The target here is an acylphosphatase from an unclassified Chloroflexota bacterium; the sequence may be only one domain of the protein.

Target sequence: MRKDSSQTTKDFVRVHIFVEGRVQGVGFRYFTLQKANLLGITGWVRNTYRGEVEILAEDTRPKLETLIGNLRQGPGGSFVSNLRIEWLDATEEFDRFSVISSN

Starting binder, a 91-residue minibinder: NNKIIKEAFVKFGVKDPDKLLKELDEFFKKKNIDPKILEDIIKKYKNSDKETMFKEMAKDFAKKLPEGIPEFMDLLLEESPELQELFQKLQ

Predicted structure:
């Protein structure tokens, strides 16, 4: 899925997020995929072997802030204790948002 | 005797059907859900094209597993890039 072509590369940023808490085995990756698709955000989500949910996402800052808001709430059955967030330069390497293999 | 389920997994590009079947069996046991539900829904739509099968199975699953859908989807999405594409296309 391509991003809206009216946006320039200078408007795109990247965010790297680790979601901590009771966040695995509760549908968090599915929840994240749904939210990212609705917003048109590209990137990926995965579980980590340390029990986190890890997200790398690219789009405009306002859309990524909206995604972060959704992640703080999480799906029913989850409990989000913390988000570790790093903002980075976008690479525009993604054409969709995907669930990828656990790491 | 899980032939019908595994054939559906292959149809949807599941990378490791045996692994996914084991994970789903554990999921159904954990949730106290009759695993025959998956087989019955697959049988109902197995002769449909992929998009129709995906849409109609999702509707039927939502009726049978309202609380378990997000966790169920987590298992499927990790094993099948094709299901992720269908989900994105049909959303």
């Amino acid at each position: 899925m391509r991003k809206d072509s009216s946006q320039t590369t200078k408007d795109f940023v990247r965010v790297h997020i680790f979601v901590e808490g009771r966040v695995q085995g509760v549908g968090f990756r599915y929840f994240t995929l749904q939210k990212a698709n609705l917003l048109g955000i590209t990137g990926w989500v995965r579980n980590t072997y340390r029990g986190e949910v890890e997200i790398l996402a690219e789009d405009t800052r306002p859309k990524l802030e909206t995604l972060i808001g959704n992640l703080r709430q999480g799906p029913g059955g989850s409990f989000v204790s913390n988000l570790r967030i790093e903002w980075l330069d976008a690479t525009e390497e993604f054409d969709r948002f995907s669930v990828i293999s656990s790491n | 005797n899980n032939k019908i389920i595994k054939e559906a997994f292959v149809k949807f590009g599941v990378k490791d059907p045996d692994k996914l079947l084991k994970e789903l069996d554990e999921f159904f046991k954990k949730k106290n859900i009759d695993p025959k539900i998956l087989e019955d829904i697959i049988k109902k739509y197995k002769n449909s094209d992929k998009e129709t099968m995906f849409k109609e199975m999702a509707k039927d699953f939502a009726k049978k597993l309202p609380e378990g859908i997000p966790e169920f989807m987590d298992l499927l999405l990790e094993e099948s890039p094709e299901l992720q594409e269908l989900f994105q296309k049909l959303q």

Everything below, the structures as well as the verdicts on binding, is a computer estimate based on predicted interfaces, and nothing has been measured in a lab.

The first variant carries two neighbouring substitutions in the binder's fifth helix, Ile69Phe and Pro70Gly. In the parent, Ile69 only just reaches the target's Tyr30, while Pro70 sits against the target's Gly27 and Tyr30. Computed binding goes up, so both substitutions are carried forward. Phe69 now rests firmly on Tyr30, whereas Gly70 keeps only slight contact with Gly27 and Tyr30. A plausible reading is that an aromatic ring suits Tyr30 better than the smaller Ile side chain did, but the two changes arrive together and can't be credited separately.

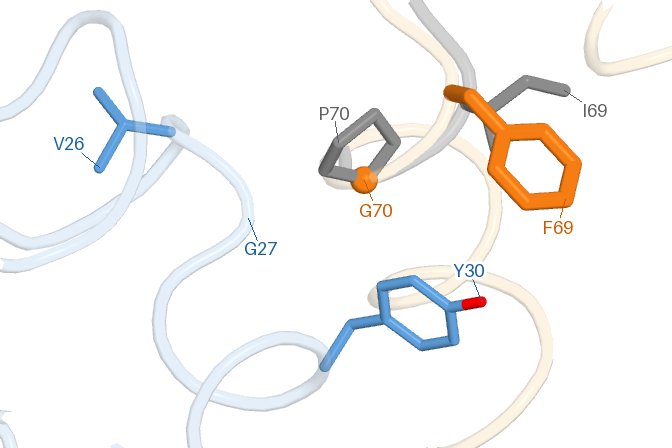
Close-up of Ile69Phe and Pro70Gly near the target's Val26, Gly27 and Tyr30, with the old side chains in gray, the new ones in orange and the target's residues in blue. These views use one predicted model apiece and draw its polar contacts as dashes; a bond that most other predictions lack is treated as absent in the text.

Next comes Glu85Leu, in the binder's sixth helix. Glu85 forms a salt bridge with the target's Arg96, the sort of contact one usually hesitates to give up. The variant comes out ahead of the parent in the prediction and replaces it. Leu85 has no charge to offer, but it packs against Arg96 all the same. Probably the nonpolar part of the long arginine side chain gives leucine enough to lie on, and that contact makes up for the lost charge pair. Nearby, the binder's Gln88 picks up a contact with the target's Asn37 as Gln91 loses its own.

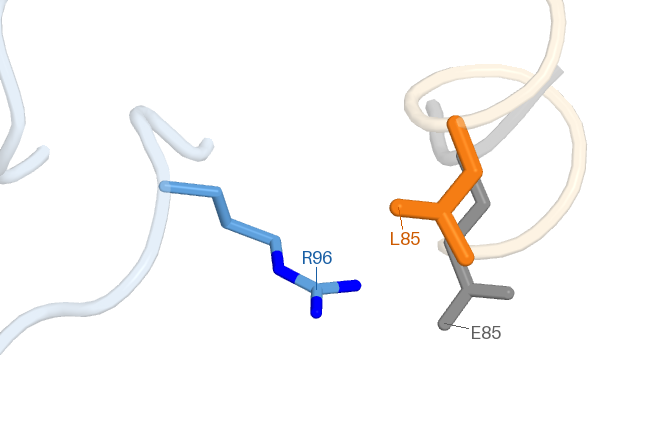
Close-up of Glu85Leu beside the target's Arg96.

Glu71Phe goes back to the fifth helix. Glu71 lies against the target's Gly25, in a loop, and makes no salt bridge or hydrogen bond there. With phenylalanine in its place, computed binding goes down sharply, and the parent stays. Phe71 still packs on Gly25, so the local contact survives. The one listed loss is farther off, where the binder's Gln88 no longer touches Asn37. The contacts don't really account for so large a drop; a big greasy ring may simply be a poor swap for a charged side chain beside this loop.

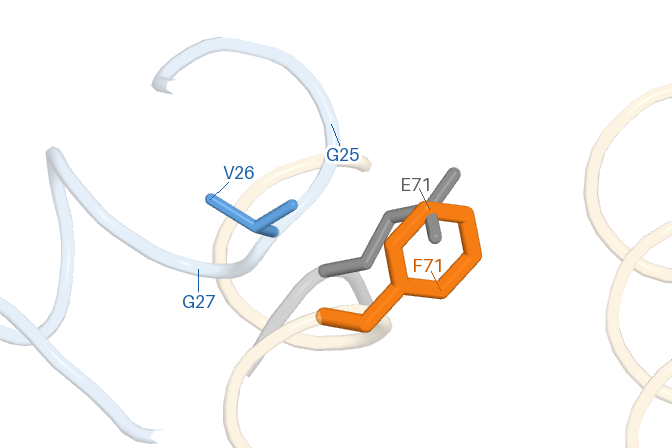
Close-up of Glu71Phe near the target's Gly25, Val26 and Gly27.

The substitution Gln88Ala shortens a side chain in the sixth helix. In the parent, Gln88 packs on the target's Asn37. Prediction puts the variant ahead, and Ala88 becomes part of the parent. Alanine has little more than a glancing contact with Asn37, but the binder's Gln91, in the loop after the helix, now packs there instead. The smaller side chain may leave room for Gln91 to take over, which would explain how trimming a contact can help.

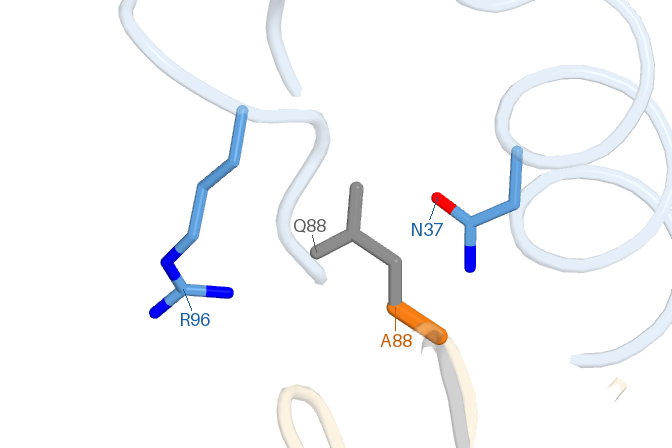
Close-up of Gln88Ala near the target's Asn37 and Arg96.

Leu77Lys tests the middle of the interface. Leu77, in the fifth helix, packs on two of the target's helix residues, Tyr30 and Leu33. The variant falls far behind the parent in the prediction and is dropped. The model no longer settles on a trustworthy placement for the binder, so there are no new contacts to interpret. The likely reason is that a positive charge is costly where a nonpolar side chain was resting on an aromatic ring and a leucine.

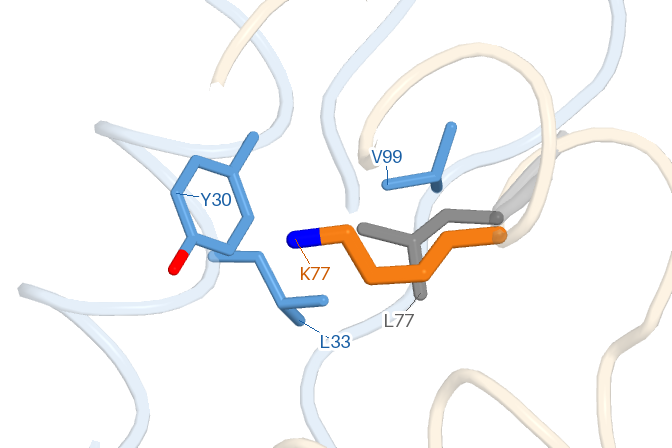
Close-up of Leu77Lys, laid onto the parent's pose, near the target's Tyr30, Leu33 and Val99.

Leu77Gln asks about the same position without the charge. The residue being replaced is again the leucine that packs on the target's Tyr30 and Leu33. Computed binding drops steeply once more, and the parent is kept. Here too the predicted complex is too uncertain to give contacts. Since glutamine is neutral, charge can't be the whole story at this position; polarity alone seems to be enough to spoil a greasy contact.

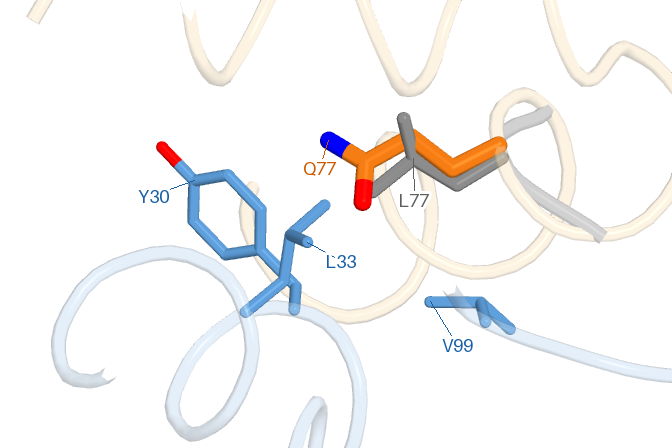
Close-up of Leu77Gln, laid onto the parent's pose, near the target's Tyr30, Leu33 and Val99.

With Phe87Tyr, the substitution adds a single hydroxyl group to a ring in the sixth helix. Phe87 packs on the target's Tyr30, Leu33 and Gln34. For such a small edit the predicted cost is large, and the parent stands. Tyr87 still lies on Tyr30 and Leu33 but loses Gln34. Elsewhere, the binder's Glu78 gives up its hydrogen bond to the backbone of Ser102, and Gln91 loses its hydrogen bonds to the backbone of Gln34 and to Asn37. The added polar group probably sits badly in a mostly nonpolar contact, with the neighbouring bonds suffering too.

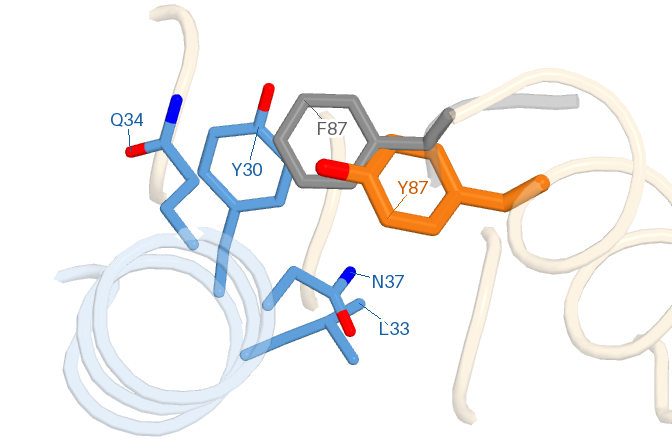
Close-up of Phe87Tyr near the target's Tyr30, Leu33, Gln34 and Asn37.

The next variant pairs Phe87Val with Ala88Val. Before the change, Phe87 covers the target's Tyr30, Leu33 and Gln34, and Ala88 just brushes Asn37. In the prediction it is level with the parent, which therefore stays in place. Val87 keeps only Leu33, while Val88 packs on Leu33 and Asn37. The binder's Leu77 also gains the target's Val99, and Gln91 gains a packing contact with Gln34. It looks as though nonpolar contact lost at one position is made up at others, though the pair can't show what either valine does alone.

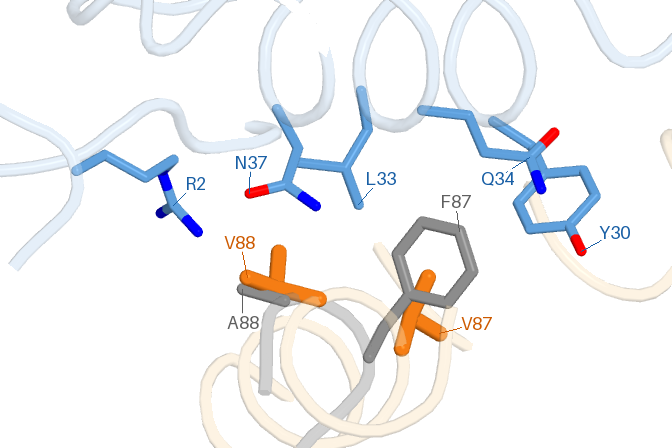
Close-up of Phe87Val and Ala88Val near the target's Arg2, Tyr30, Leu33, Gln34 and Asn37.

Gln84Glu swaps a neutral side chain for a negatively charged one of nearly the same size. Gln84, at the start of the sixth helix's contacts, hydrogen-bonds to the backbone of the target's Val99 and packs on that residue. Predicted affinity falls a long way, leaving the parent unchanged. Glu84 does find a salt bridge with Arg96, and it packs on Ser98, but both contacts with Val99 are gone. So are Glu78's bond to the Ser102 backbone and Gln91's hydrogen bonds to Asn37 and the Gln34 backbone. The new charge pair apparently doesn't repay the loss of a neutral amide that suited the strand.

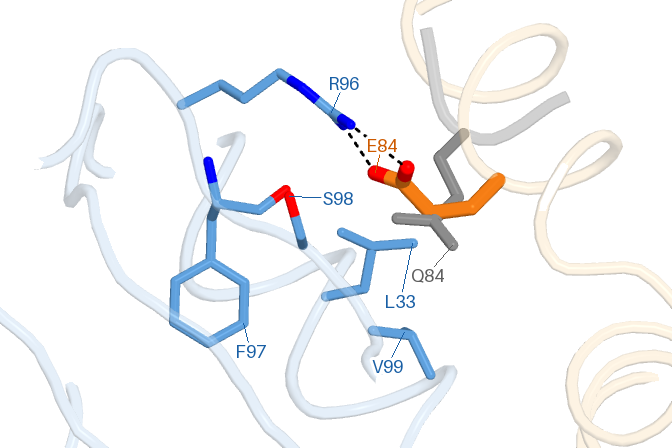
Close-up of Gln84Glu near the target's Leu33, Arg96, Phe97, Ser98 and Val99.

Another pair follows, Gly70Asp with Phe87Leu. The parent's Gly70 makes only faint contact with the target's Gly27 and Tyr30; Phe87 packs on Tyr30, Leu33 and Gln34. Together they leave the variant far behind in computed binding, and neither is adopted. Asp70 packs on Tyr30, and Leu87 keeps Tyr30 but loses Leu33 and Gln34. Leu77 gains Val99, while Glu78 loses its bond to the Ser102 backbone and Gln91 its bond to Asn37. A negative charge set against an aromatic ring is one suspect, but this variant alone can't separate it from the change at position 87.

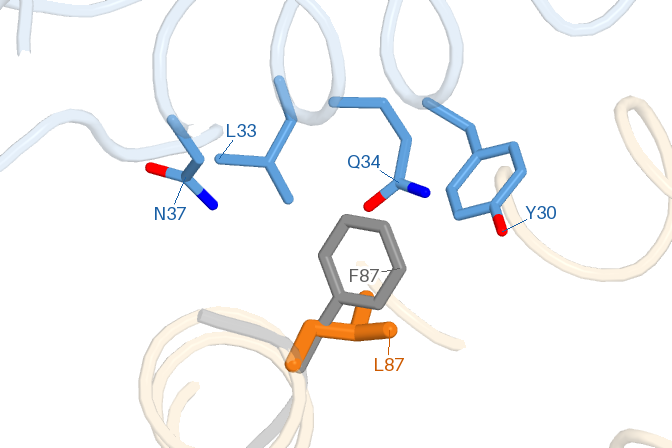
Close-up of Phe87Leu from this pair, near the target's Tyr30, Leu33, Gln34 and Asn37.

Phe87Leu on its own is the natural comparison. The starting point is the same phenylalanine, packed on Tyr30, Leu33 and Gln34. This time computed binding is essentially unchanged, and the parent is retained. Leu87 holds on to Tyr30 and Leu33. The binder's Leu77 gains Val99, Glu78 gains Ser101 and Gln84 gains Leu33, while Gln91 loses both its hydrogen bond to Asn37 and its packing there. Leucine is still nonpolar, which probably explains the tolerance. It also suggests that Gly70Asp accounts for the drop in the preceding pair, at least when leucine is at position 87.

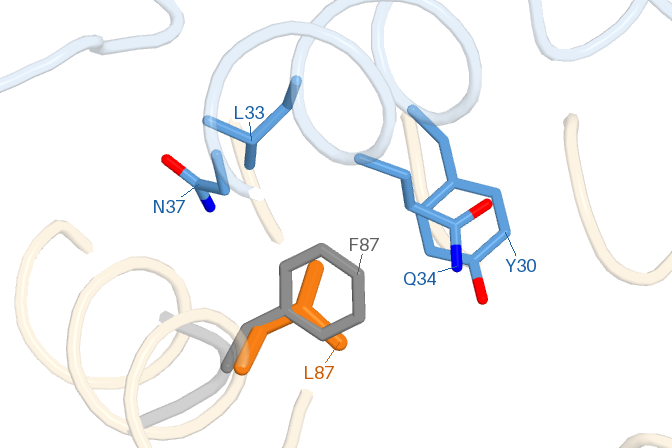
Close-up of Phe87Leu alone, near the target's Tyr30, Leu33, Gln34 and Asn37.

Glu78Arg and Ala88Asp are introduced together. Glu78, in the fifth helix, forms a salt bridge with the target's Arg29 and a hydrogen bond to the backbone of Ser102; Ala88 barely meets Asn37. The prediction turns strongly against this variant, so the parent remains. No reliable pose emerges, and hence no contacts for Arg78 or Asp88. Arg78 would bring a positive charge to a spot where the target already has one, so repulsion from Arg29 is a reasonable guess, but Asp88 may share the blame.

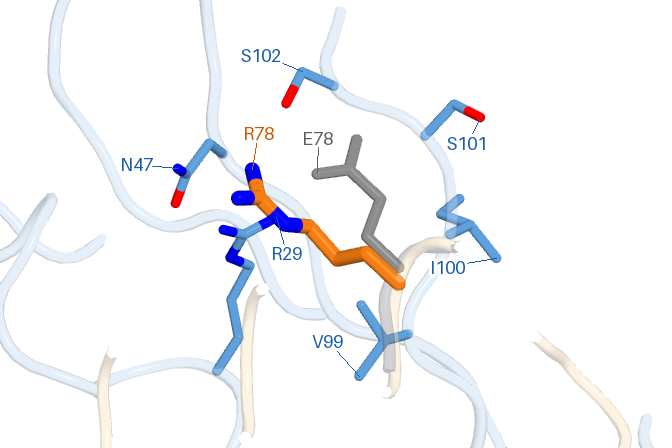
Close-up of Glu78Arg, laid onto the parent's pose, near the target's Arg29, Asn47, Val99, Ile100, Ser101 and Ser102.

Leu77Lys returns, now joined by Phe87Tyr. Both parent residues pack on the target's Tyr30 and Leu33, and Phe87 also reaches Gln34. Computed binding is far lower than the parent's, and the pair is set aside. As with Leu77Lys alone, the model offers no dependable placement. Each substitution was already costly by itself, and putting more polarity into the same nonpolar patch evidently doesn't let one offset the other.

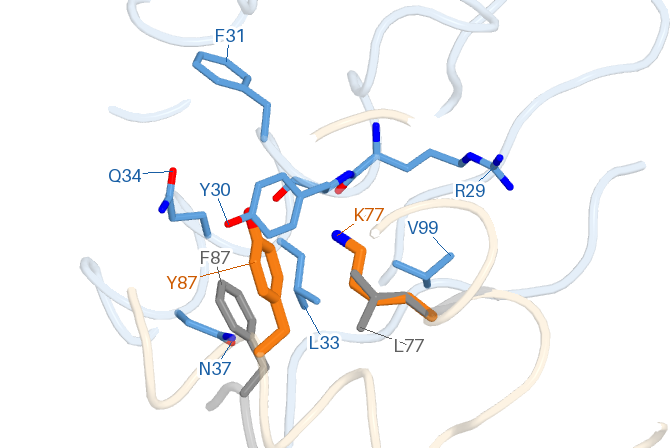
Close-up of Leu77Lys and Phe87Tyr, laid onto the parent's pose, near the target's Arg29, Tyr30, Phe31, Leu33, Gln34, Asn37 and Val99.

Gln91Leu changes the residue at the very end of the binder. Gln91 hydrogen-bonds to the backbone of the target's Gln34 and to Asn37, and it packs on Asn37 and Leu38. The variant comes out well behind in the prediction, and glutamine stays in the parent. Leu91 preserves the packing on Asn37 and Leu38 but makes neither hydrogen bond. That points to the polar contacts as what matters here, since leucine can fill the space but can't bond through its side chain.

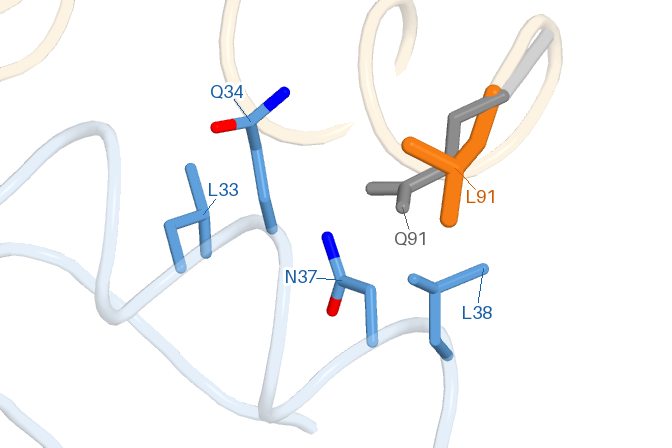
Close-up of Gln91Leu near the target's Leu33, Gln34, Asn37 and Leu38.

In Met73Phe, a flexible side chain in the fifth helix gives way to a rigid ring. Met73 packs on the target's Tyr30. Despite the nonpolar-for-nonpolar exchange, computed binding goes down by a large margin, and the parent holds. Phe73 still packs on Tyr30, and there are even gains elsewhere, with Leu77 touching Val99 and Gln91 packing on Gln34. The listed contacts don't explain the result. Perhaps the stiffer, bulkier ring fits less comfortably in a space that methionine could adapt to.

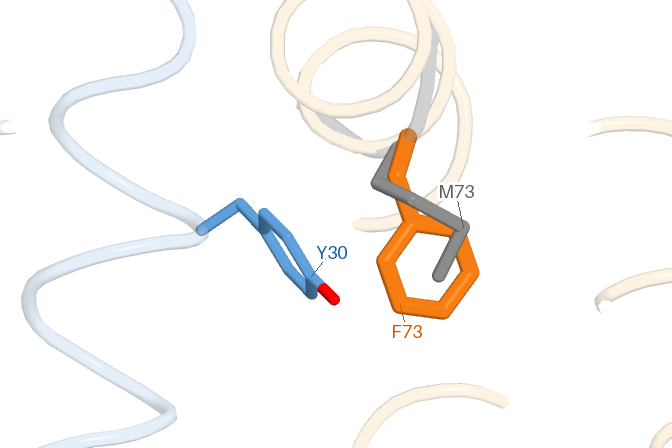
Close-up of Met73Phe near the target's Tyr30.

Asp74Glu comes with Ala88Ser. Asp74 is a busy residue: it hydrogen-bonds to the backbone of the target's Gly27 and Tyr30, packs on Gly27 and Arg29, and forms a salt bridge with Arg29. Ala88 has its usual slight contact with Asn37. The modelled interface scores far worse than the parent's, and neither substitution is kept. Glu74 retains the salt bridge and hydrogen-bonds to the backbone of Phe28, Arg29 and Tyr30, but no longer to Gly27. Ser88 just grazes Asn37 and Phe97. Leu77 loses Leu33, Glu78 its Ser102 backbone bond and Gln91 its bond to Asn37. The longer acid may disturb the surrounding fit, though the serine's share is unknown.

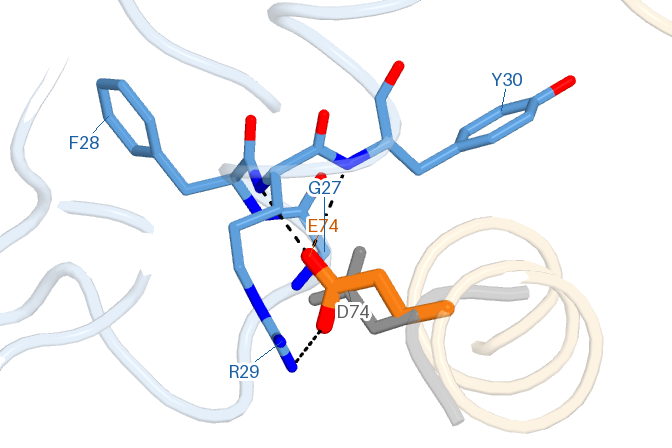
Close-up of Asp74Glu near the target's Gly27, Phe28, Arg29 and Tyr30.

Gln84Val removes the polar group at position 84 altogether. As before, Gln84 hydrogen-bonds to the Val99 backbone and packs on Val99. Predicted binding is much weaker, and the parent is not replaced. The binder shifts on the target, Val84 ends up against Tyr30, and the bond to Val99 disappears. Asp74 now hydrogen-bonds to the backbone of Gly25 and Val26 and packs on Gly25, losing its packing on Gly27 and Arg29, while Glu71 lets go of Gly25. Valine's side chain can't hydrogen-bond, so the binder has probably lost one of the contacts that held it in register.

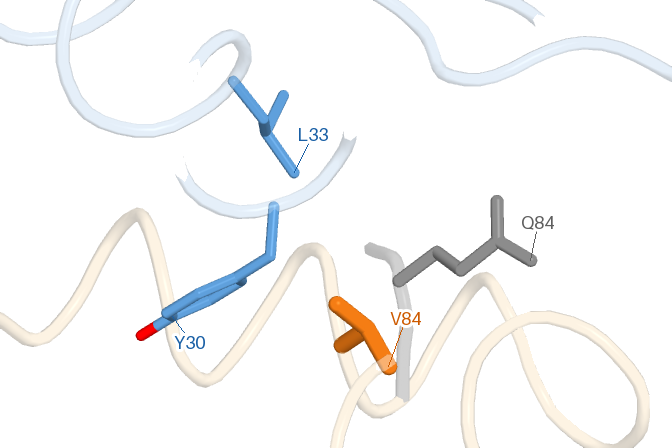
Close-up of Gln84Val, with the old binder laid onto the new pose, near the target's Tyr30 and Leu33.

The best design overall is thus the parent carrying Ile69Phe, Pro70Gly, Glu85Leu and Gln88Ala. Its computed binding is far better than the starting binder's, and its interface is predicted with confidence.

Final binder: NNKIIKEAFVKFGVKDPDKLLKELDEFFKKKNIDPKILEDIIKKYKNSDKETMFKEMAKDFAKKLPEGFGEFMDLLLEESPELQLLFAKLQ

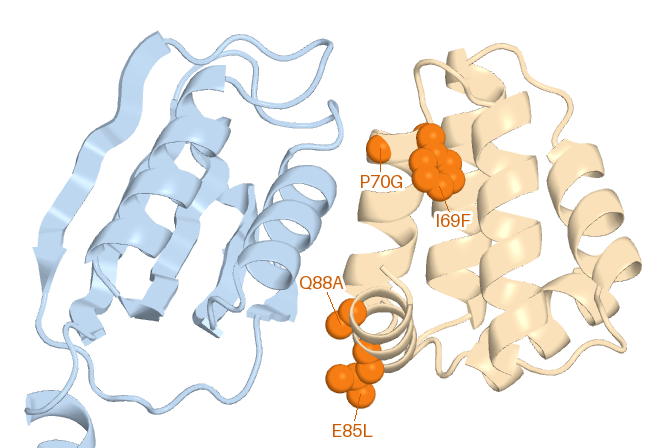
The whole final complex, with the target in pale blue, the binder in pale orange and the side chains that differ from the start shown as orange spheres.

What the predictions favor for this target is a nonpolar centre with specific polar contacts around it. Tyr30 and Leu33 on the target want greasy partners. Position 77 should stay leucine, as both lysine and glutamine fail there. Position 87 accepts phenylalanine or leucine, and valine when Val88 accompanies it, but not tyrosine. Methionine is the better choice at 73, even though phenylalanine is also nonpolar. Phenylalanine at 69 looks useful against Tyr30, but it was only tested alongside Gly70. Aspartate at 70 is best avoided.

Around that centre, the polar side chains need to be the right ones. Gln84 should remain a neutral amide that can reach the Val99 backbone, since neither a charge nor a plain nonpolar side chain replaces it. Gln91 is worth keeping for its hydrogen bonds, although Phe87Leu holds level without the one to Asn37, so that bond alone isn't decisive. Asp74 and Glu78 both pair with Arg29, and keeping these acids is the safer course, although each was changed only in company with position 88. Glu71 is better left alone than turned into phenylalanine, for reasons the contacts leave open.

Not every charge pair deserves protecting: at 85, leucine lying on Arg96 is predicted to beat the glutamate salt bridge. At 88, small alanine does better than glutamine, and valine is tolerated together with Val87, while aspartate and serine appeared only in variants that lost, so their own effects remain unsettled.